# Mutating a nanobody against a DUF2175 domain-containing protein

The target was a DUF2175 domain-containing protein from Thermoplasmata.

Target sequence: MEYKCYICKKAFRSGEKFTFTKEGSVHLDCFVSDKRLKIEENKIEKLRTLSLILDYELTYLVELLNIKPEDDESKEITRQKIKELEKASGETTKMIYEL

Starting nanobody sequence: QVQLQESGGGLVQAGDSLRLSCTTSGSTFDILIMGWFRQAPGEEREFGASIAWNGFTFYADSVKGRFTISRDNAKNTVYLQMNSLKAEDTAVYYCAAKSWRSAGNFDGFDYWGQGTQVTVSS

Predicted complex (target, then binder):
Amino acid sequence: MEYKCYICKKAFRSGEKFTFTKEGSVHLDCFVSDKRLKIEENKIEKLRTLSLILDYELTYLVELLNIKPEDDESKEITRQKIKELEKASGETTKMIYEL
Amino acid sequence: QVQLQESGGGLVQAGDSLRLSCTTSGSTFDILIMGWFRQAPGEEREFGASIAWNGFTFYADSVKGRFTISRDNAKNTVYLQMNSLKAEDTAVYYCAAKSWRSAGNFDGFDYWGQGTQVTVSS
Repeated sequence: MEYKCYICKKAFRSGEKFTFTKEGSVHLDCFVSDKRLKIEENKIEKLRTLSLILDYELTYLVELLNIKPEDDESKEITRQKIKELEKASGETTKMIYEL
Repeated sequence: QVQLQESGGGLVQAGDSLRLSCTTSGSTFDILIMGWFRQAPGEEREFGASIAWNGFTFYADSVKGRFTISRDNAKNTVYLQMNSLKAEDTAVYYCAAKSWRSAGNFDGFDYWGQGTQVTVSS
């Protein structure tokens, strides 16, 4: 399995936003740009909205991964939020993919 | 620190099924992807299957349709269901994990188990 963006073929760097689809790993921007070129005109606003949502979800996820909590209670709070964002971003990714 | 322990390997006949398990312990805080690799004697380690944090699964062509990767979050366990086993599936099977964060680059897996032997006789 390659850990490169399936659109641009470049490796991911620390802190970059990316997701996974059935086609592999992909930069957020590459995923959205490729989809924009292929979808029907009447779906462009839905793509824009979902893309903004995914951008926020991935941004928040990256920031949560940087918190590095020091006690057990804070670790559990952070873990629960990360799990929520993993699920949400997976769902948003699927919605974009299926447009 | 993540520790991975495989189990479920053994000797089986061609055509049989076998389920491997990989239990994780320690911090699973930033695990991005879990995977199964295998290495036959005298061969390079090869990718088999993986499951990403968002639930998407990936398979090597050699196992697609026969192997299924899944996870049980309550048990911190990832499974590899291997059906229709063939002699060429004989190998040591390794569980591996990739953390979300790595020093500067997103390549390779960070944590590895010790492996479990699967032997398929004719």

All structures and outcomes here were predicted by computer, and none was measured in an experiment.

## Mutant 1: F58Y, R101Y

When F58Y and R101Y were introduced, the predicted complex was about as tight as before. In CDR2, Tyr58 kept the ring contacts with target Phe20 and Gly24, lost Met1, and hydrogen-bonded to the Thr21 backbone. In CDR3, Tyr101 removed a positive charge near target Lys68 but found no lasting partner. The starting design remained the running best.

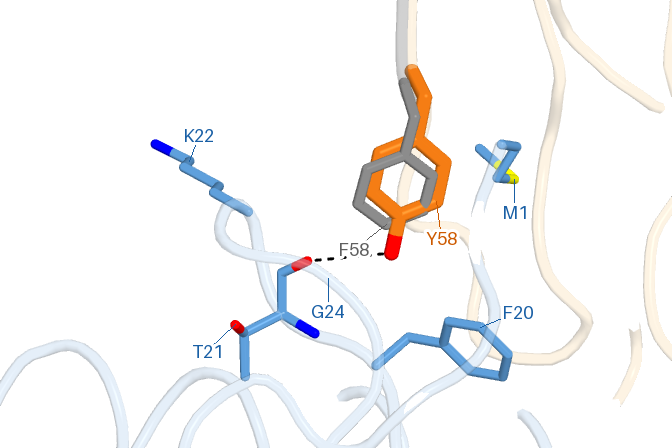
F58Y near target Met1, Phe20, Thr21 and Gly24, with the old side chain gray, the new one orange and target residues blue. Here and below, any dashes link polar atoms that lie close in one sampled model; only those that persist from model to model count as bonds in the text.

## Mutant 2: W53F, A103V

The W53F, A103V mutant was predicted to bind far more strongly than the running best, and replaced it. In CDR2, Phe53 lost target Ser89 but kept Phe20, Leu58, Leu61 and Glu86. In CDR3, Val103 reached target Phe12 and Phe18, where alanine had made no consistent contact. Binder Phe56 also gained target Thr93 and Lys94, while binder Phe109 lost target Tyr3. The smaller ring may have let CDR2 settle while valine covered an aromatic patch, but neither mutation was tested alone.

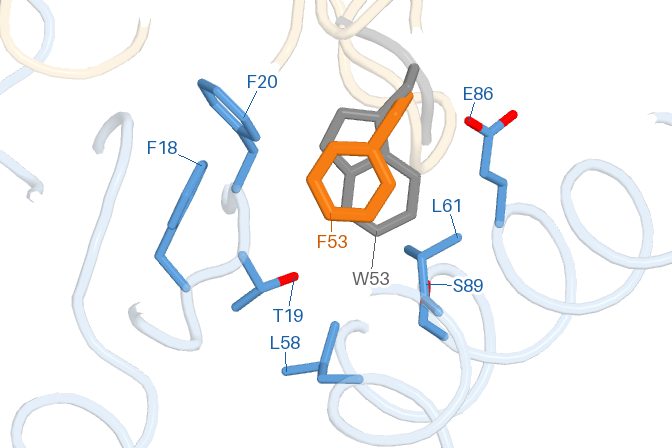
W53F among target Phe20, Leu58, Leu61, Glu86 and Ser89.

## Mutant 3: D30R

In the prediction, D30R looked like a worse binder than the running best and was dropped. Asp30 in CDR1 had only grazed target Leu65. Arginine lay against that residue and hydrogen-bonded to the backbones of target Leu65 and Ile67, and binder Phe109 regained target Tyr3. These added contacts did not explain the decline.

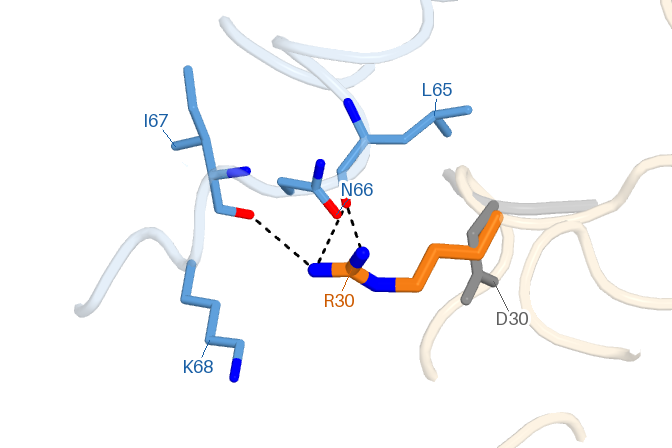
D30R beside target Leu65, Ile67 and Lys68.

## Mutant 4: F29Y, F56S, R101V, G104R

With F29Y, F56S, R101V and G104R, the computed verdict was far worse binding, and the nanobody could not be placed reliably. Previously, binder Phe29 had touched target Arg79 and Ile82, and binder Phe56 had spanned target Phe20, Thr21, Lys22, Thr93 and Lys94. In CDR3, Arg101 had sat near target Lys68, and Gly104 near target Phe12. Losing the broad Phe56 ring was one plausible cause among the four. All were discarded.

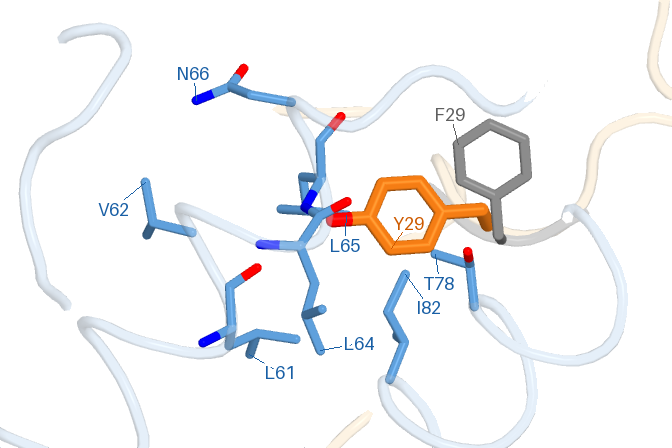
F29Y laid onto the earlier design's pose, near target Leu65, Thr78 and Ile82.

## Mutant 5: F29S, V103P, G104S, F106L

Against the target, the F29S, V103P, G104S, F106L mutant was predicted to perform on par with the running best, which stayed. Ser29 only skimmed target Arg79 and Ile82, and Pro103 gave up valine's packing with target Phe12 and Phe18. Ser104 found no partner, and Leu106, replacing a by now disengaged ring, brushed target Met1 and Glu2. The contacts did not reveal why the lost packing was tolerated.

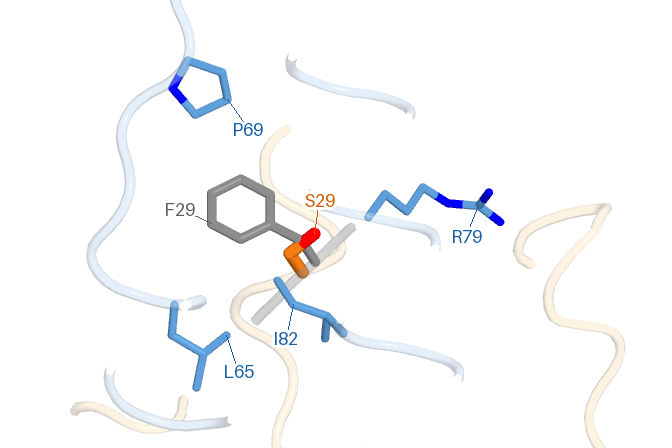
F29S near target Leu65, Pro69, Arg79 and Ile82.

## Mutant 6: T28A, L32F, N54Y, G104L

When T28A, L32F, N54Y and G104L were introduced, the modelled complex was far weaker and its arrangement uncertain, so none was kept. Binder Thr28 and Gly104 had been marginal contacts, whereas Leu32 in CDR1 had rested on target Phe18. Asn54 in CDR2 had hydrogen-bonded to target Thr19 and the Phe20 backbone while lying against Gly90. A bulky tyrosine may not have fitted this polar spot between strand and helix, although the other mutations could share the blame.

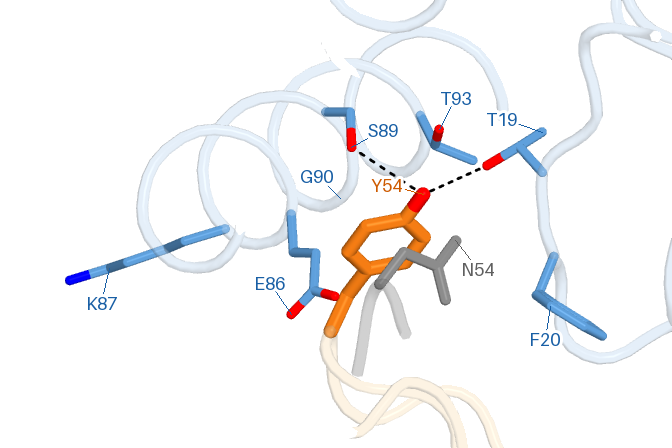
N54Y beside target Thr19, Phe20 and Gly90.

## Mutant 7: F53Y, F56Y, F58Y, V103A

The F53Y, F56Y, F58Y, V103A mutant was expected to bind far more weakly than the running best and was set aside. Tyr53 lost target Leu58, Tyr56 lost target Thr93 and Lys94, and Ala103 lost target Phe12. Tyr58 again bonded to the target Thr21 backbone, and some contacts appeared elsewhere. Hydroxyls at 53 and 56 may have disturbed packing against the target's helices, but their effect could not be separated from that of shortening Val103.

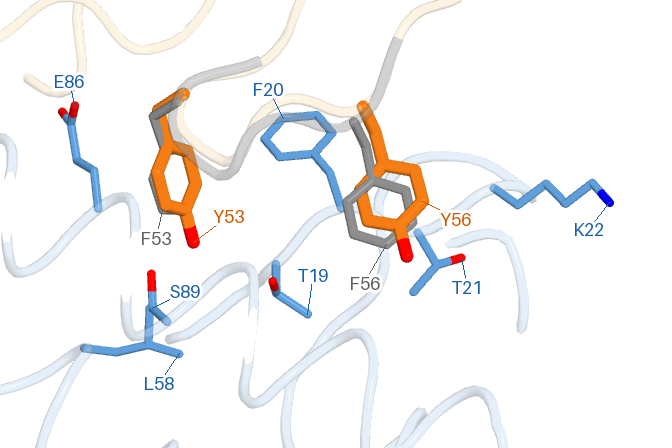
F53Y and F56Y near target Phe20, Lys22, Leu58 and Glu86.

## Mutant 8: F29D, F58Y, G104E, F106P

As modelled, the F29D, F58Y, G104E, F106P mutant looked like a better binder than the running best, and all four mutations were carried forward. Asp29 kept target Ile82 but lost Arg79, and Tyr58 traded target Met1 for the Thr21 backbone bond. Glu104 reached further than glycine, lying along target Arg13 and hydrogen-bonding to the Ser14 backbone. Pro106, unlike the idle phenylalanine, touched target Lys4 and formed a backbone-to-backbone hydrogen bond with target Tyr3. An acid near arginine and a proline-stiffened CDR3 were plausible contributors, though neither was isolated.

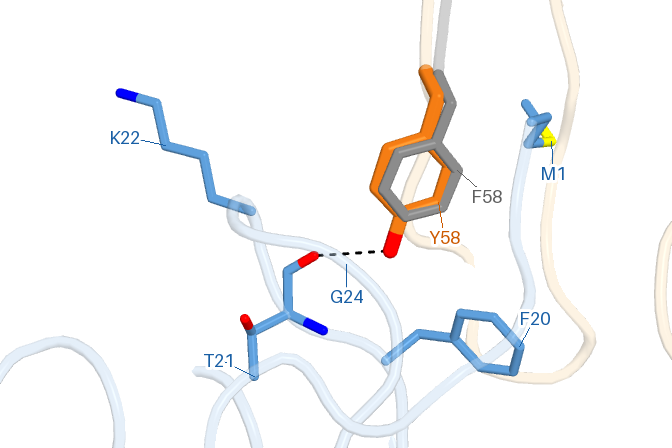
F58Y with target Met1, Phe20, Thr21 and Gly24.

## Mutant 9: F53M, F109Y

For F53M with F109Y, the prediction was much poorer binding with no dependable placement, and the pair was rejected. Phe53 had nestled among target Phe20, Leu58, Leu61 and Glu86, and Phe109 in CDR3 had touched target Tyr3. Flexible methionine may have filled the largely hydrophobic site less well than a flat ring, or the new hydroxyl at 109 may have interfered.

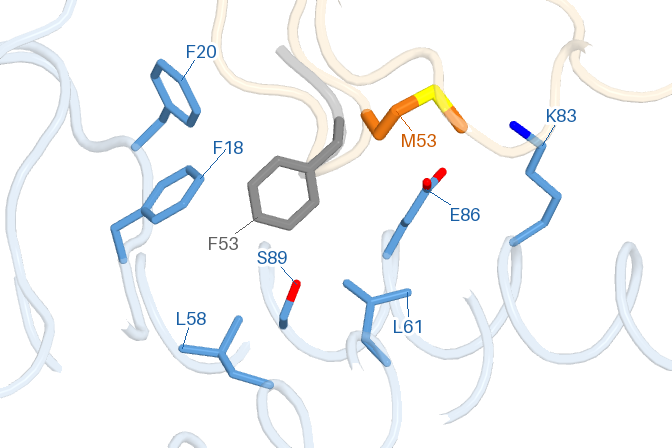
F53M laid onto the earlier design's pose, among target Phe20, Leu58, Leu61 and Glu86.

## Mutant 10: F56L, E104K

Against the target, the F56L, E104K mutant performed far worse in the prediction than the running best and was not kept. No trustworthy structure emerged, leaving only the old contacts as clues. Leucine may have been too small to bridge target Phe20 and Lys94 as Phe56 had, and lysine put a positive charge at a position that had faced target Arg13.

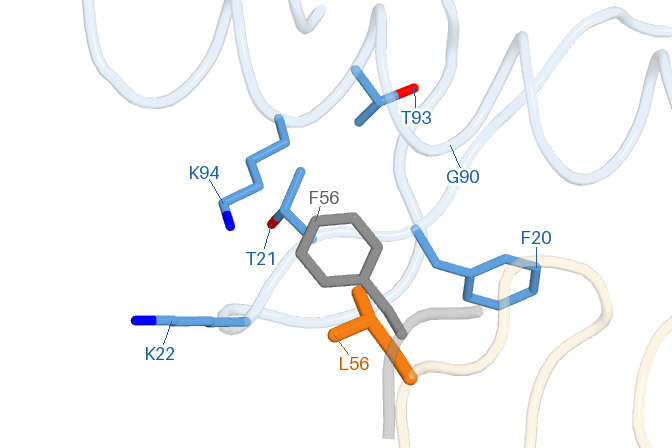
F56L near target Phe20, Lys22, Thr93 and Lys94.

## Mutant 11: Y58R

When Y58R was introduced, predicted binding was essentially unchanged, and Tyr58 stayed. Arginine gave up target Phe20 and the Thr21 backbone bond to lie along the target loop of Lys22, Glu23 and Gly24. Its long side chain, carrying a positive charge near an acid, apparently offered a comparable way to cover this edge.

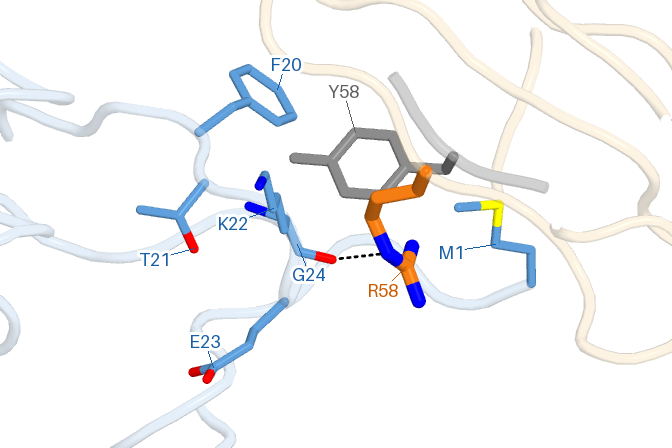
Y58R beside target Phe20, Lys22, Glu23 and Gly24.

## Mutant 12: S50Q, F56S, Y58W, W100T

The S50Q, F56S, Y58W, W100T mutant was predicted to show far weaker binding than the running best, had no reliable orientation, and was discarded. In CDR2, larger residues replaced Ser50, near target Met1, and Tyr58, on target Phe20 and Gly24. Small polar residues replaced Phe56 and the CDR3 residue Trp100, which had covered target Phe18, Leu61 and Leu65. Removing two rings probably cost hydrophobic packing, though crowding at 50 or 58 was also possible.

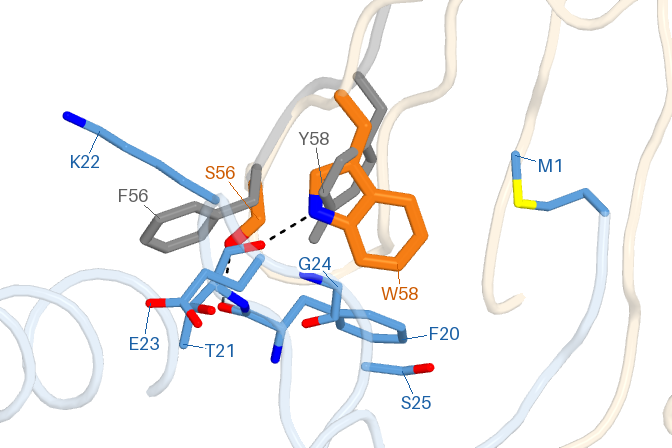
Y58W and F56S near target Met1, Phe20, Thr21 and Lys22.

## Mutant 13: E104D

In the model, E104D looked like neither a better nor a worse binder than the running best, which kept Glu104. The shorter aspartate lost the bond to the target Ser14 backbone and only grazed Arg13, while binder Pro106 lost target Lys4. Those contacts therefore seemed dispensable, and the retained negative charge may have mattered more.

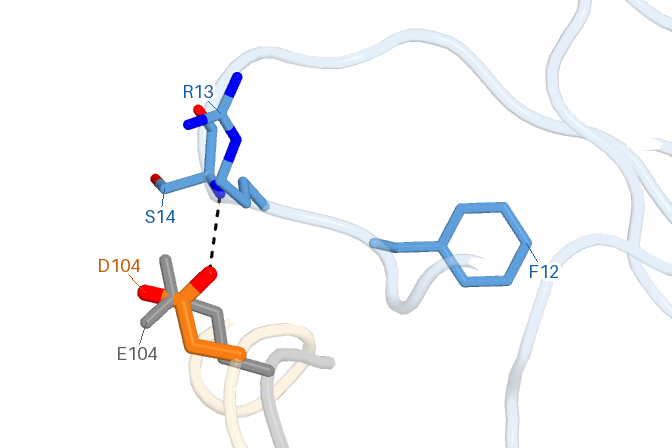
E104D beside target Phe12, Arg13 and Ser14.

## Mutant 14: L32I, W100Y

For L32I with W100Y, computed binding came out about the same, and neither was adopted. Ile32 kept target Phe18 but lost Phe20, and Tyr100 kept target Phe18 and Leu65 but lost Leu61. Conserving an aliphatic side chain and an aromatic one apparently covered enough of this hydrophobic surface.

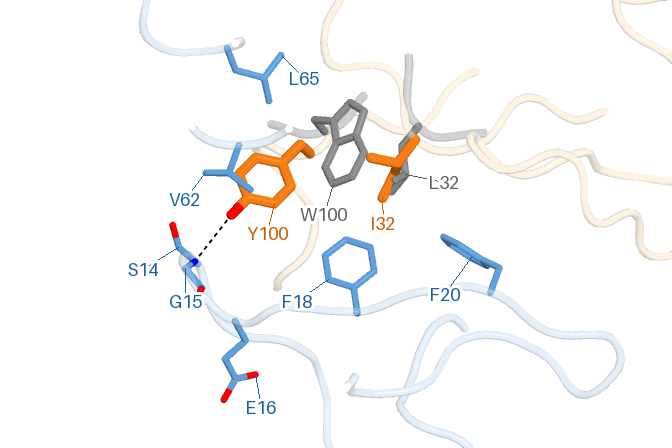
W100Y and L32I near target Phe18, Phe20 and Leu65.

## Mutant 15: D29F, F56P, Y58W, P106L

Against the target, the D29F, F56P, Y58W, P106L mutant was predicted to perform far worse than the running best and was dropped. Its binding geometry was unresolved. The mutations altered the partners of target Ile82 (Asp29), Thr21 (Tyr58) and Tyr3 (Pro106), and once more removed the Phe56 ring. Proline might also have distorted CDR2, but no single cause could be assigned.

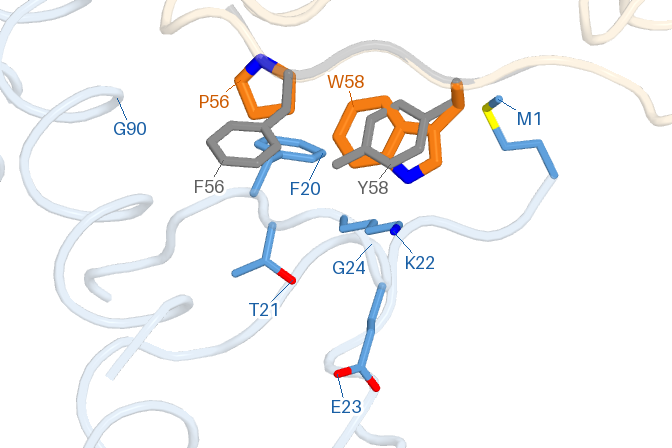
F56P and Y58W laid onto the earlier design's pose, near target Phe20, Thr21, Lys22 and Gly24.

## Mutant 16: D29F, M34V, V103P, E104S

When D29F, M34V, V103P and E104S were introduced, the predicted complex was far weaker, and the running best stood. Phe29 added target Pro69, Lys75 and Arg79 to its Ile82 contact, while position 34 in CDR1 stayed off the interface. Pro103 and Ser104 let go of target Phe12, Phe18, Arg13 and Ser14. That loss may have mattered, but mutant 5 had tolerated the same two residues, so the different background or M34V could also have been responsible.

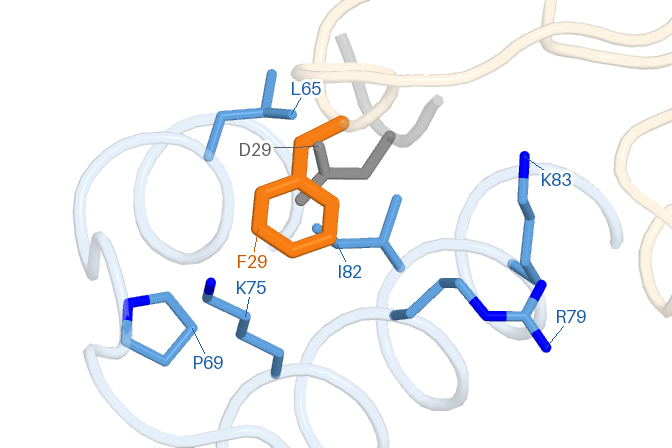
D29F near target Pro69, Lys75, Arg79 and Ile82.

## Mutant 17: D107N

The D107N mutant was expected to bind on par with the running best and was not retained. Asp107 in CDR3 had sat near the similarly charged target Glu2. Neutral asparagine lightly touched target Met1 and Glu2, while binder Pro106 lost target Lys4. The repulsion was perhaps mild, or its relief was offset.

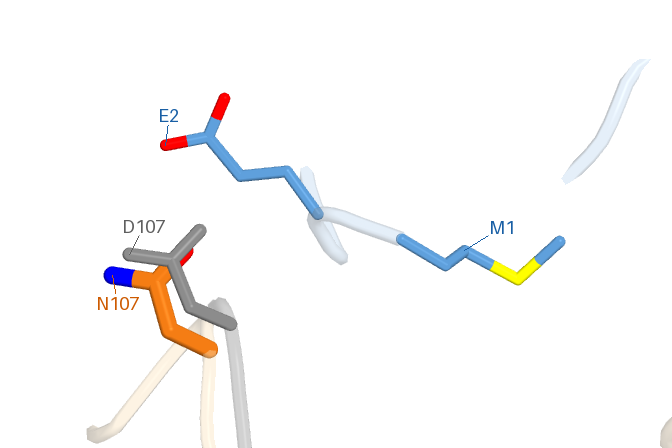
D107N beside target Met1 and Glu2.

## Mutant 18: S99L

In the prediction, S99L looked like a better binder than the running best and took its place. Neither serine nor leucine at this CDR3 position made lasting contact with the target. However, binder Pro106 gained packing against target Tyr3, and binder Arg101 no longer sat near target Lys68. Leucine may therefore have acted indirectly, by adjusting the loop's shape.

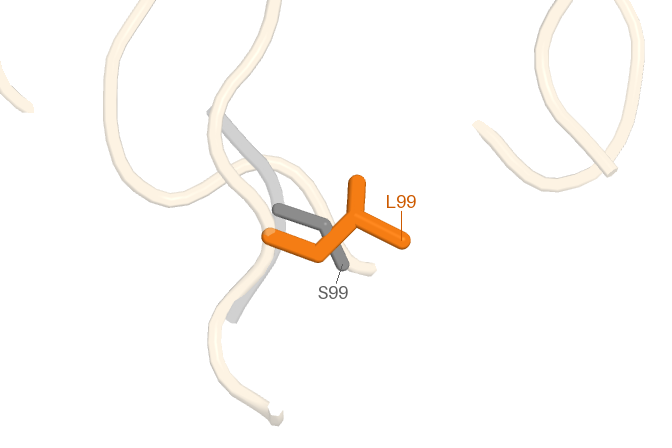
S99L, with no target residue close enough to be drawn.

## Mutant 19: S50L

With S50L, the computed result was worse binding, so serine stayed. Ser50 in CDR2 had just brushed target Met1 and Tyr3. Leucine packed against Met1, but binder Tyr58 lost target Phe20 and the Thr21 backbone bond, touching Glu23 instead, and binder Pro106 lost its packing with target Tyr3. The extra bulk seemed to displace its neighbours.

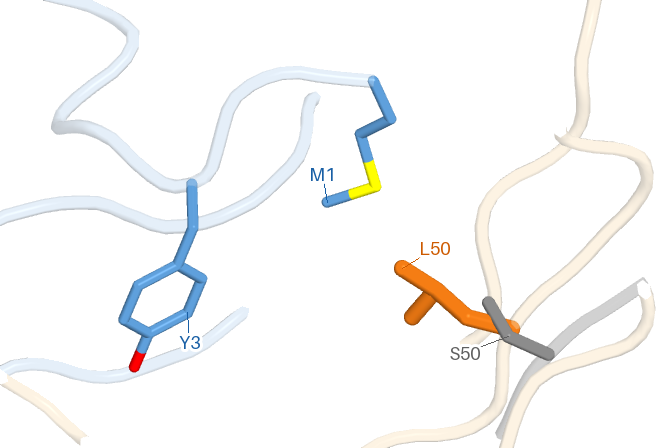
S50L beside target Met1 and Tyr3.

## The overall best design

Mutant 18 was the overall best, with a confidently modelled interface and far better predicted binding than the start. It carried F29D, W53F, F58Y, S99L, A103V, G104E and F106P.

Final sequence: QVQLQESGGGLVQAGDSLRLSCTTSGSTDDILIMGWFRQAPGEEREFGASIAFNGFTYYADSVKGRFTISRDNAKNTVYLQMNSLKAEDTAVYYCAAKLWRSVENPDGFDYWGQGTQVTVSS

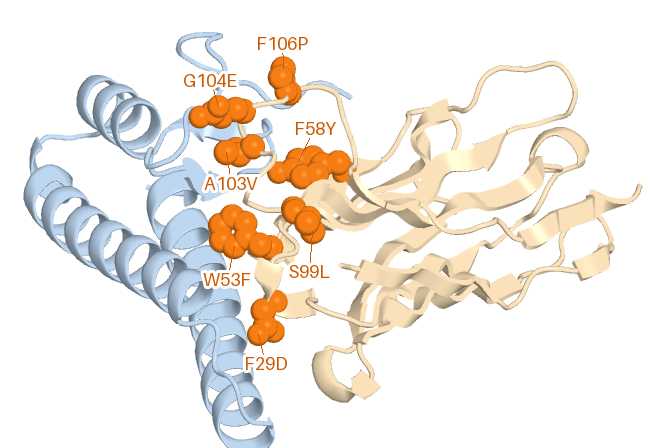
The whole final complex, with the target pale blue, the binder pale orange and side chains that differ from the start as orange spheres.

## What this target wants from a binder

The predictions favored hydrophobic cover for the target strand bearing Phe18 and Phe20 and for the neighbouring helices. In CDR2, that meant phenylalanine at 53 and 56, with Asn54 supplying hydrogen bonds between them. Binder Leu32, Trp100 and Val103 surrounded target Phe18. There was some latitude, since isoleucine at 32 with tyrosine at 100 was tolerated, as was arginine in place of Tyr58.

In CDR3, the favored combination had an acidic residue at 104 near target Arg13, proline at 106 against target Tyr3, and leucine at 99. S99L was the only mutation to improve predicted binding on its own, and it did so without steady target contact.

The predictions argued against leucine at binder position 50 and arginine at 30, even though both made new contacts. Every mutant that replaced binder Phe53, Asn54 or Phe56, or put a positive charge at 104, fared far worse. Those changes always came with others, so their individual costs remained uncertain, but they were the ones to avoid first.